The target is a type II toxin-antitoxin system RelE/ParE family toxin from Hyphomicrobiales.

Target sequence: MIRFAPEAVDDLARVRDFLDVNSPDAAKRAIATLFAALQRLEDFPNLGRPTDDVSIRQIVVPFGSACYVLRYVLGDNGDLLVLRVWHGREART

Starting nanobody binder, numbered sequentially along the chain: QVQLVESGGGLVQAGGSLRLSCAASGFTIIGVLMYWYRQAPGKEREWVAAILNPDILTEYADSVKGRFTISRDNAKNTVYLQMNSLKPEDTAVYYCYVRGSEDYWGQGTQVTVSA

Co-folded model of the target and the binder:
């Protein structure tokens, strides 16, 4: 199953709240874009690049001129635990 | 043991409403991405809706946007699908779903929408 750490749920709320101030449509599109990335991870759990911690992976999710970073661990039973969702400073690795 | 039990299906006239329930056991639904799927006669199972958190992440197939609302009750460990403005093409068996080591599906609940 895809599970979210409490911090990652809070991160999603911050993504939505930040965009919703000026553009509720942009907030909806950002959440939908992150949802689509989660569906890709469900189909391809190893899609993300390893981080300095070899058990932790991340993917970069483009959105407009910016990006989001999904940081996750893959469990032995096929479960995904999303640890963080944050705003990338730029679209570079 | 993960278990999903759907209920609330039935026969309804076009334009009517139904609320489906999915009672989960063996895990907490809090922080878990939960799904509704449906399968019409002669068709493949299709995604309908997903929920992580009611005010943060709810997503819908285009065919049901504006008519269906997914929600949850954490105290009852239950996910709901409120279906409004039902159409004959909504006729299907509706399944609750969560992915695991061997994808966990409920047994389904029949929804039949008469013209």
């Amino acid at each position: 199953m895809i599970r979210f750490a409490p911090e990652a749920v809070d991160d999603l709320a911050r993504v939505r709240d930040f965009l919703d101030v000026n553009s509720p449509d942009a907030a909806k599109r950002a959440i939908a874009t992150l949802f689509a990335a989660l569906q890709r991870l469900e189909d391809f759990p190893n899609l993300g690049r390893p981080t300095d911690d070899v058990s932790i992976r991340q993917i970069v999710v483009p959105f407009g001129s910016a990006c989001y970073v999904l940081r996750y661990v893959l469990g032995d039973n096929g479960d995904l635990l999303v640890l963080r969702v944050w705003h990338g400073r730029e679209a570079r690795t | 043991q993960v278990q999903l039990v759907e209920s609330g299906g039935g026969l309804v006239q076009a334009g009517g409403s139904l609320r489906l329930s999915c009672a989960a056991s063996g895990f907490t639904i809090i922080g878990v991405l939960m799904y509704w799927y449906r399968q019409a006669p002669g068709k493949e199972r299709e995604w309908v809706a997903a929920i992580l958190n009611p005010d943060i992440l709810t997503e819908y197939a285009d065919s049901v946007k504006g008519r269906f609302t997914i929600s949850r009750d954490n105290a009852k460990n239950t996910v709901y699908l409120q279906m409004n403005s039902l159409k004959p093409e909504d006729t299907a068996v509706y399944y609750c779903y969560v992915r695991g080591s061997e994808d966990y599906w409920g047994q389904g609940t029949q929804v039949t929408v008469s013209a």

Every structure and every effect on binding here is computed by a prediction model, so each is at best a reasonable guess and none is a measurement.

Does tryptophan in place of the binder's Leu33 improve the fit with the target?

No, predicted binding is far worse. In CDR1, Leu33 forms a backbone hydrogen bond with target Ile2 and rests against target Ile2 and Phe35. The mutant cannot be placed on the target with confidence, perhaps because the indole is too large for this space. The starting design remains the parent sequence, the best so far and the basis for comparison.

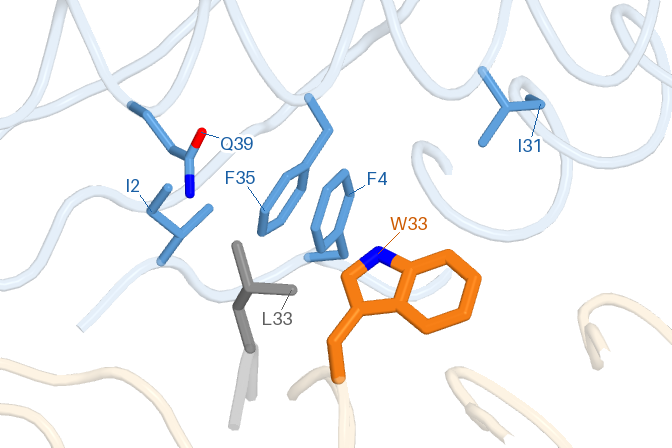
Tryptophan (orange, new) in place of Leu33 (gray, old), with target residues including Ile2, Phe4 and Phe35 in blue. Each close-up shows one of several predicted models, with close polar atoms joined by dashes; a bond that most other predictions lack is treated as absent in the text.

Would I regret ordering a mutant with asparagine in place of Gly31 and leucine in place of Ile56?

No, it is predicted to bind better, and it becomes the parent sequence. Asn31 in CDR1 keeps glycine's backbone hydrogen bond to target Phe4 and adds packing against target Phe4 and Val9. Leu56 in CDR2 touches the target's helical Leu12 and Ala13, as isoleucine does, and also reaches Arg16. Either replacement, or both, could account for the gain.

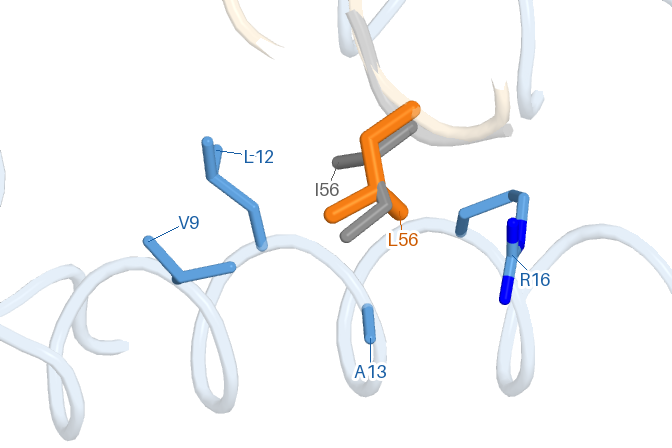
Leucine in place of Ile56, beside target Val9, Leu12, Ala13 and Arg16.

Does glycine in place of the binder's Leu56 strengthen or weaken the complex?

It greatly weakens the modelled complex, so leucine stays. Glycine has no side chain to lay against target Leu12, Ala13 and Arg16, and no reliable binding arrangement emerges. Lost hydrophobic contact and a floppier CDR2 are both plausible causes.

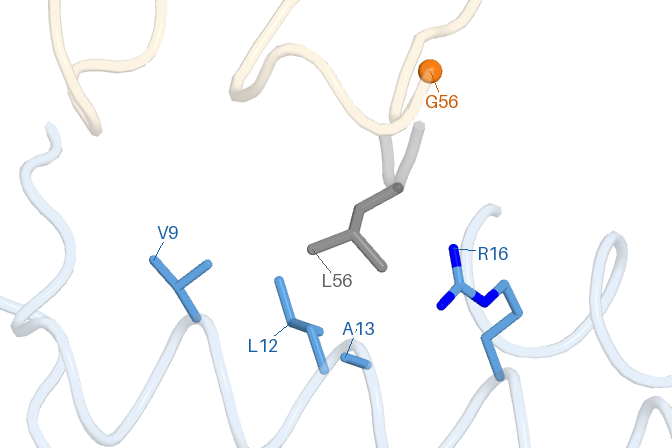
Glycine in place of Leu56, overlaid on the parent's pose near target Val9, Leu12, Ala13 and Arg16.

Is leucine in place of the binder's Glu59 an upgrade or a downgrade?

A large predicted downgrade, and it is dropped. Glu59 in CDR2 lies against target Ala32 and Phe35. These nonpolar neighbours might seem to suit leucine, yet the mutant's position on the target becomes uncertain. The contacts do not explain why.

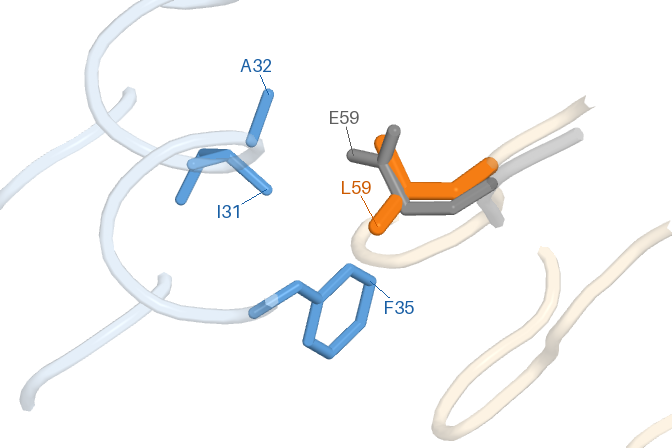
Leucine in place of Glu59, with target Ile31, Ala32 and Phe35.

Does phenylalanine in place of the binder's Leu33 make the interface more complementary?

No, computed binding worsens sharply, and Leu33 is kept. Its contacts with target Ile2 and Phe35 give way to a complex too uncertain to interpret. Since tryptophan behaves similarly, this site between a target strand and helix probably has little room for a rigid aromatic ring.

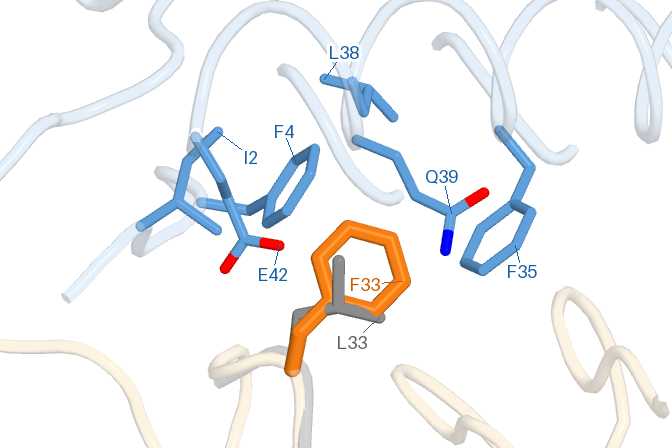
Phenylalanine in place of Leu33, among target residues including Ile2, Phe4, Phe35 and Leu38.

Is leucine in place of the binder's Phe27 something I'd regret ordering?

Not really; predicted binding is about the same, and the parent sequence stays as it is. Either side chain at this CDR1 position leans on target Met1, which suggests that the contact does not depend on an aromatic ring.

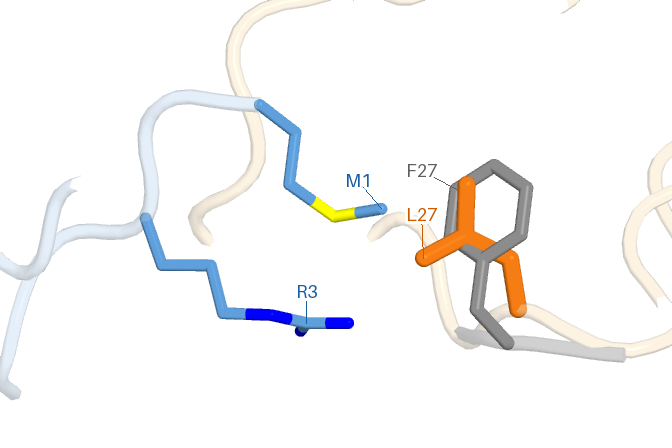
Leucine in place of Phe27, near target Met1 and Arg3.

Do threonine in place of the binder's Tyr35 and histidine in place of its Ala50 strengthen or weaken the complex?

They are predicted to weaken it severely, and neither is kept. Tyr35 in CDR1 packs against target Phe35, Gln39 and Glu42, hydrogen bonding to the latter pair, while Ala50 in CDR2 also touches target Phe35. The mutant has no trustworthy docked structure. Threonine may be too short or histidine too bulky, but their effects cannot be separated.

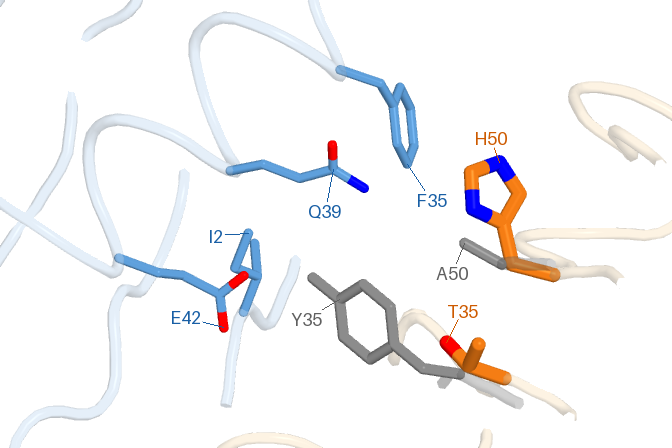
Threonine in place of Tyr35 and histidine in place of Ala50, with target Ile2, Phe35, Gln39 and Glu42.

For binding, is the mutant with phenylalanine in place of Leu52 an upgrade or a downgrade?

A steep downgrade in the prediction, so Leu52 remains. This CDR2 leucine sits against target Phe4. Two aromatic rings can pack well when there is space, but here the model finds no convincing complex, possibly because the larger side chain crowds the target.

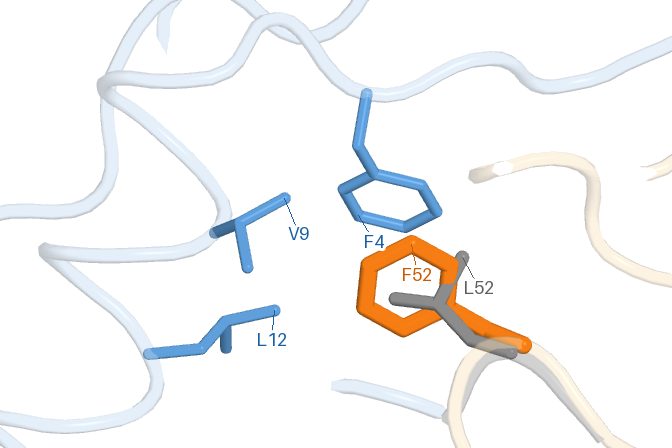
Phenylalanine in place of Leu52, next to target Phe4, Val9 and Leu12.

Does serine in place of the binder's Val32 improve complementarity with the target?

No, modelled binding worsens, and valine is retained. Val32 in CDR1 nestles against target Met1 and Arg3, whereas serine only grazes Met1, Ile2 and Arg3. The smaller, polar side chain probably covers the nonpolar parts of this stretch less well.

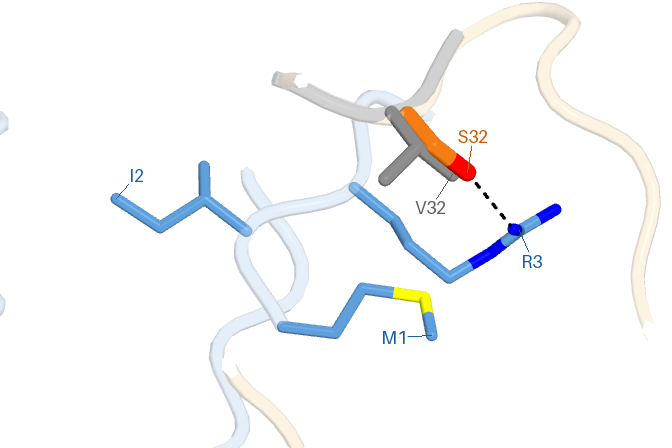
Serine in place of Val32, alongside target Met1, Ile2 and Arg3.

As far as binding goes, would I regret ordering aspartate in place of the binder's Phe27?

No, predicted binding improves, and Asp27 joins the parent sequence. Phenylalanine's packing against target Met1 is exchanged for a salt bridge with target Arg3, and the backbone of binder Ile30 gains a hydrogen bond to that same arginine. Pairing with the positive charge appears more useful than the nonpolar contact that phenylalanine or leucine offers.

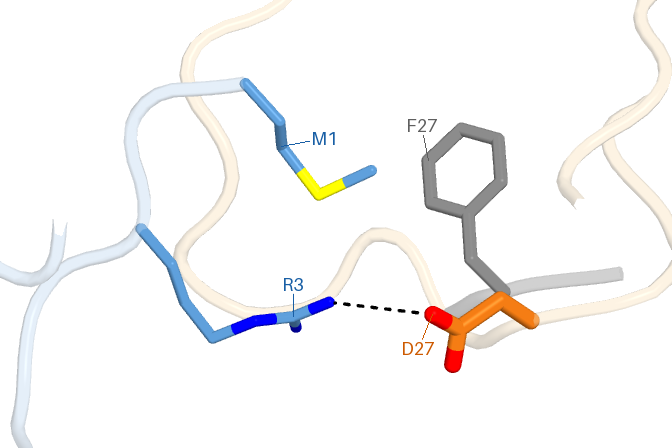
Aspartate in place of Phe27, near target Met1 and Arg3.

Does phenylalanine in place of the binder's Tyr35 make the complex stronger or weaker?

Weaker, by prediction, so tyrosine stays. The ring still meets target Phe35 and Glu42, but the hydrogen bonds to target Gln39 and Glu42 disappear, along with the packing against Gln39. Only the hydroxyl is removed, so its polar interactions probably contribute.

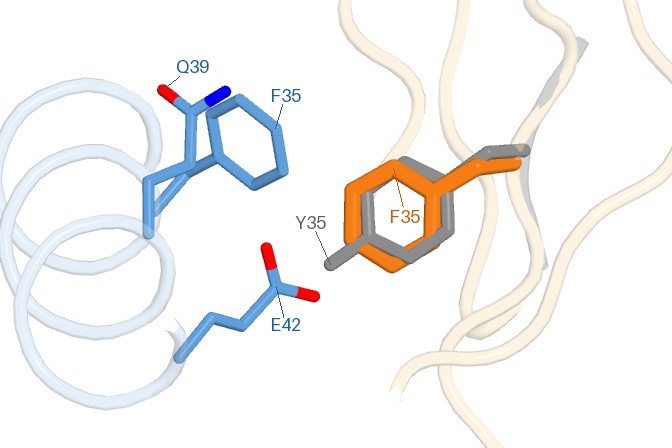
Phenylalanine in place of binder Tyr35, facing target Phe35, Gln39 and Glu42.

Is a mutant with proline in place of Asp27 and aspartate in place of Glu59 an upgrade or a downgrade?

A major computed downgrade, and it is set aside. Proline cannot form the salt bridge to target Arg3, and the shorter aspartate may not reach target Ala32 and Phe35 as glutamate does. With simultaneous replacements and no dependable structure, the cause stays open.

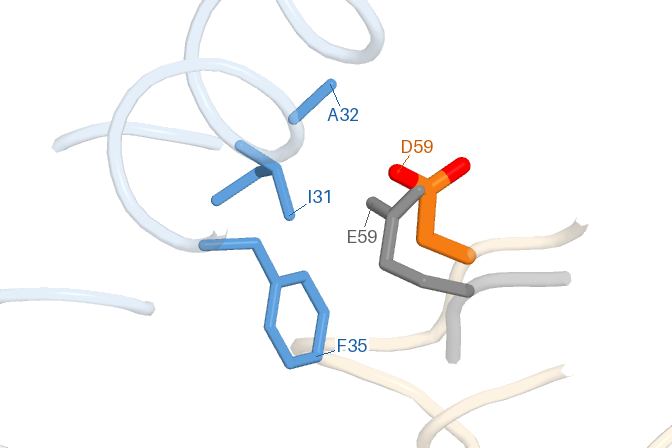
Aspartate in place of Glu59, with target Ile31, Ala32 and Phe35.

Do glutamine in place of the binder's Asn31 and methionine in place of its Leu57 improve the fit?

No, expected binding is much worse, and the parent sequence stands. Asn31 contacts target Phe4 and Val9, while Leu57 in CDR2 lies on target Ile31 and Phe35. Both replacements preserve the general chemistry but lengthen the side chain, and the mutant has no clear placement. Shape may matter at either site.

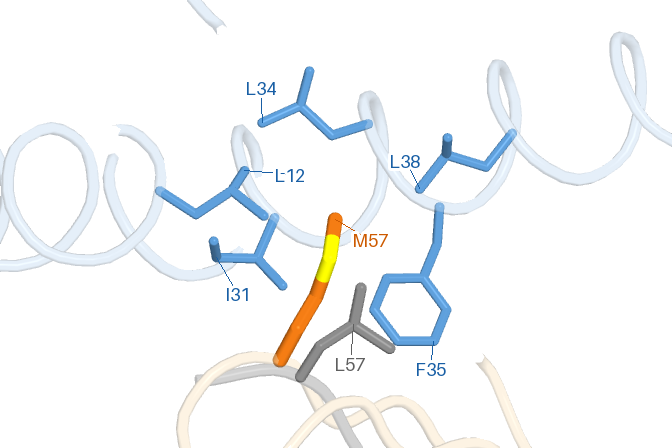
Methionine in place of Leu57, among target residues including Leu12, Ile31 and Phe35.

Is glutamine in place of the binder's Leu56 an order I'd regret?

Probably; predicted binding gets far worse, and leucine is kept. In the current parent sequence, Leu56 covers target Val9, Leu12 and Ala13, while the mutant cannot be docked reliably. Together with the glycine result, this suggests that the patch needs a hydrophobic side chain and that similar size is not enough.

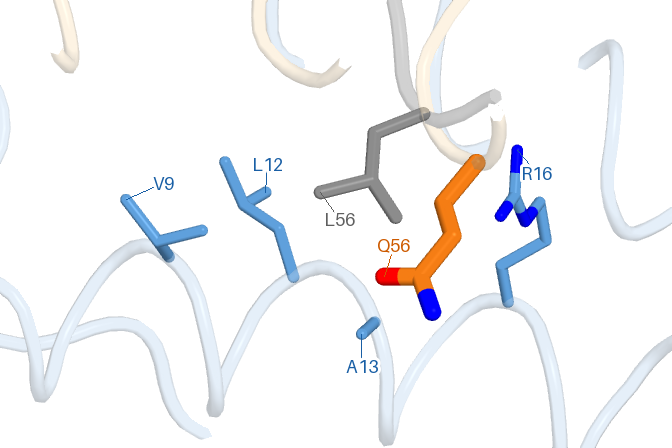
Glutamine in place of Leu56, beside target Val9, Leu12, Ala13 and Arg16.

Do aspartate in place of the binder's Ile30 and serine in place of its Tyr35 strengthen or weaken the complex?

They weaken the predicted complex drastically, leaving its geometry unsettled, and both are discarded. Ile30 in CDR1 bonds to target Arg3 through its backbone, which aspartate could do in principle. Serine is unlikely to match tyrosine's reach to target Phe35, Gln39 and Glu42, though this mutant does not isolate that loss.

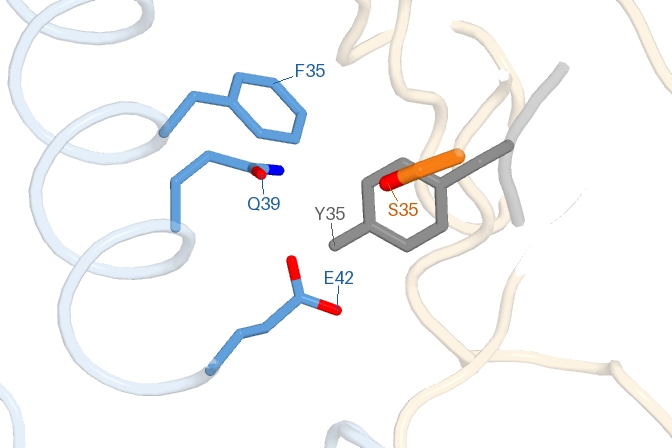
Serine in place of Tyr35, facing target Phe35, Gln39 and Glu42.

Is the mutant with glycine in place of Asn31 and lysine in place of Arg99 an upgrade or a downgrade?

A large downgrade in modelled binding, so it is not carried forward. Gly31 keeps the backbone hydrogen bond to target Phe4 but gives up packing against Phe4 and Val9. In CDR3, Lys99 preserves arginine's backbone bond to target Met1, its contact with Glu42 and its salt bridge with Asp43, but lacks the hydrogen bond to the Glu42 backbone. Either loss may contribute.

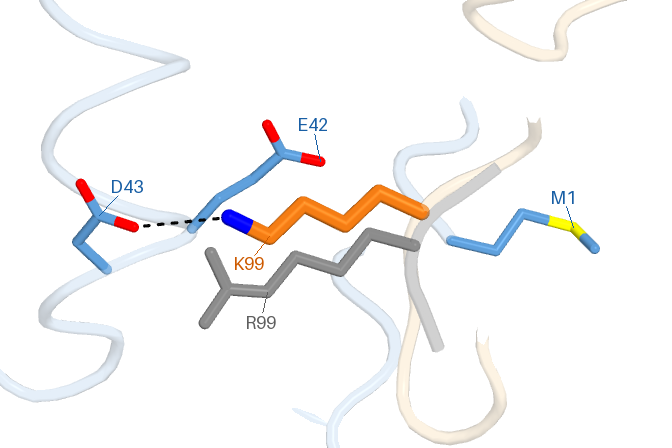
Lysine in place of Arg99, with target Met1, Glu42 and Asp43.

Does isoleucine in place of the binder's Leu57 improve complementarity at the interface?

No, predicted binding worsens, and Leu57 stays. Isoleucine still touches target Phe35 but no longer reaches target Ile31, and binder Arg99 loses its hydrogen bond to the backbone of target Glu42. As the side chains are isomers, the position of the branch is the likely cause.

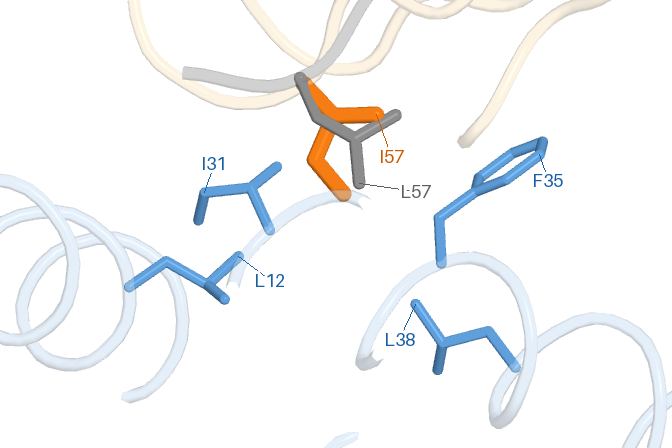
Isoleucine in place of Leu57, near target Leu12, Ile31, Phe35 and Leu38.

Would I regret ordering isoleucine in place of the binder's Asn53?

No, computed binding improves, and this mutant becomes the parent sequence. Asn53 in CDR2 only brushes target Val9, whereas isoleucine packs against it. Binder Asn31 also gains a hydrogen bond to the backbone of target Phe4, and binder Leu57 reaches target Leu12. In exchange, binder Tyr35 loses its packing and hydrogen bond with target Gln39, and binder Arg99 its bond to the target's Glu42 backbone. Better hydrophobic coverage plausibly outweighs these losses.

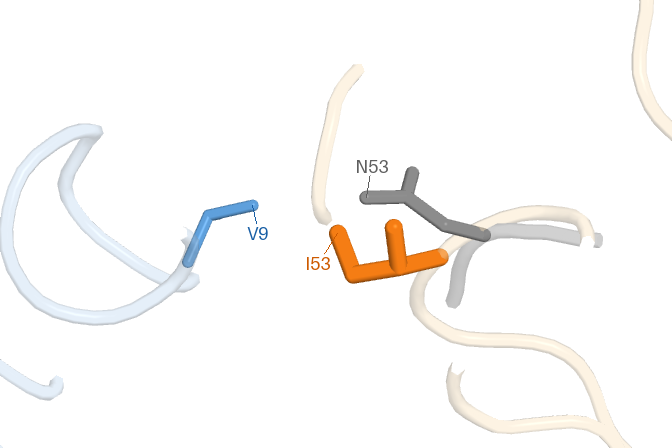
Isoleucine in place of Asn53, next to target Val9.

Do tyrosine in place of the binder's Thr28 and leucine in place of its Ser101 strengthen or weaken the complex?

They are expected to weaken it greatly, and neither is adopted. Thr28 in CDR1 makes a backbone hydrogen bond to target Arg3, and Ser101 in CDR3 bonds to the backbone of Asn77 in a target loop. The mutant yields no credible complex. Leucine lacks serine's hydroxyl and tyrosine adds bulk, so either could be responsible.

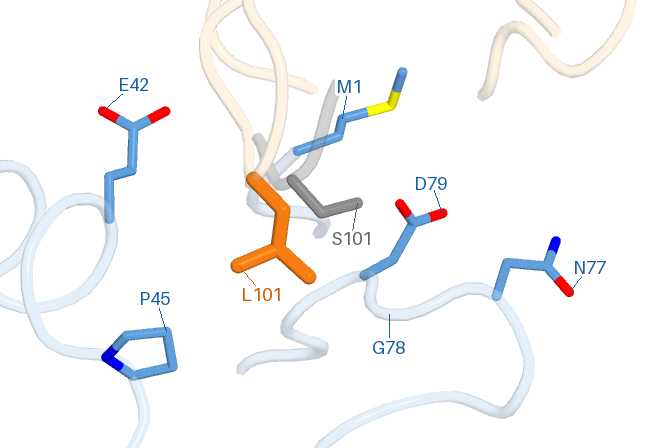
Leucine in place of Ser101, with target residues including Met1, Asn77 and Gly78.

The best design overall carries Asp27, Asn31, Ile53 and Leu56. It has a confidently modelled interface and is predicted to bind far better than the starting nanobody.

Final sequence: QVQLVESGGGLVQAGGSLRLSCAASGDTIINVLMYWYRQAPGKEREWVAAILIPDLLTEYADSVKGRFTISRDNAKNTVYLQMNSLKPEDTAVYYCYVRGSEDYWGQGTQVTVSA

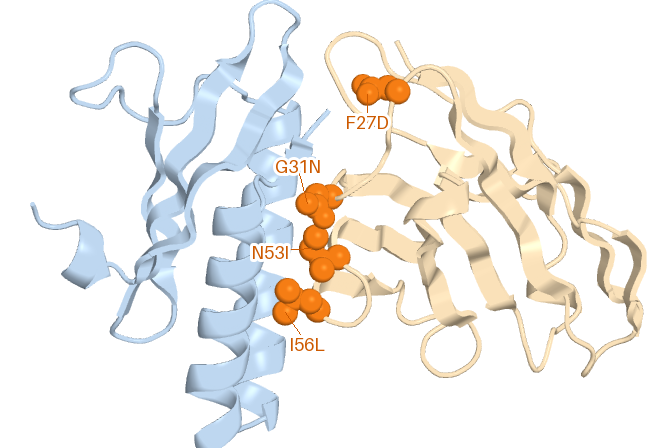
The final complex, with the target in pale blue, the binder in pale orange and the side chains that differ from the start as orange spheres.

The predictions favor a binder that pairs its backbone with the target's N-terminal stretch, through Asn31, Leu33 and Arg99, and covers the neighbouring helices with closely fitted side chains. Near target Arg3, they prefer aspartate at binder position 27 for a salt bridge, and valine over serine at 32. The nonpolar surface formed by target Phe4, Val9, Leu12, Ala13 and Ile31 suits the binder's aliphatic Leu52, Ile53, Leu56 and Leu57. Target Phe35 is surrounded by binder Leu33, Tyr35, Trp47, Ala50, Leu57 and Glu59. Beside it, the hydroxyl of binder Tyr35 bonds to target Glu42, and the positive charge of binder Arg99 meets target Asp43.

The predictions argue against aromatic rings at binder positions 33 and 52, glycine or glutamine at 56, isoleucine at 57, leucine at 59, and removing the hydroxyl of Tyr35. Added hydrophobic surface appears to help only where its shape fits the target.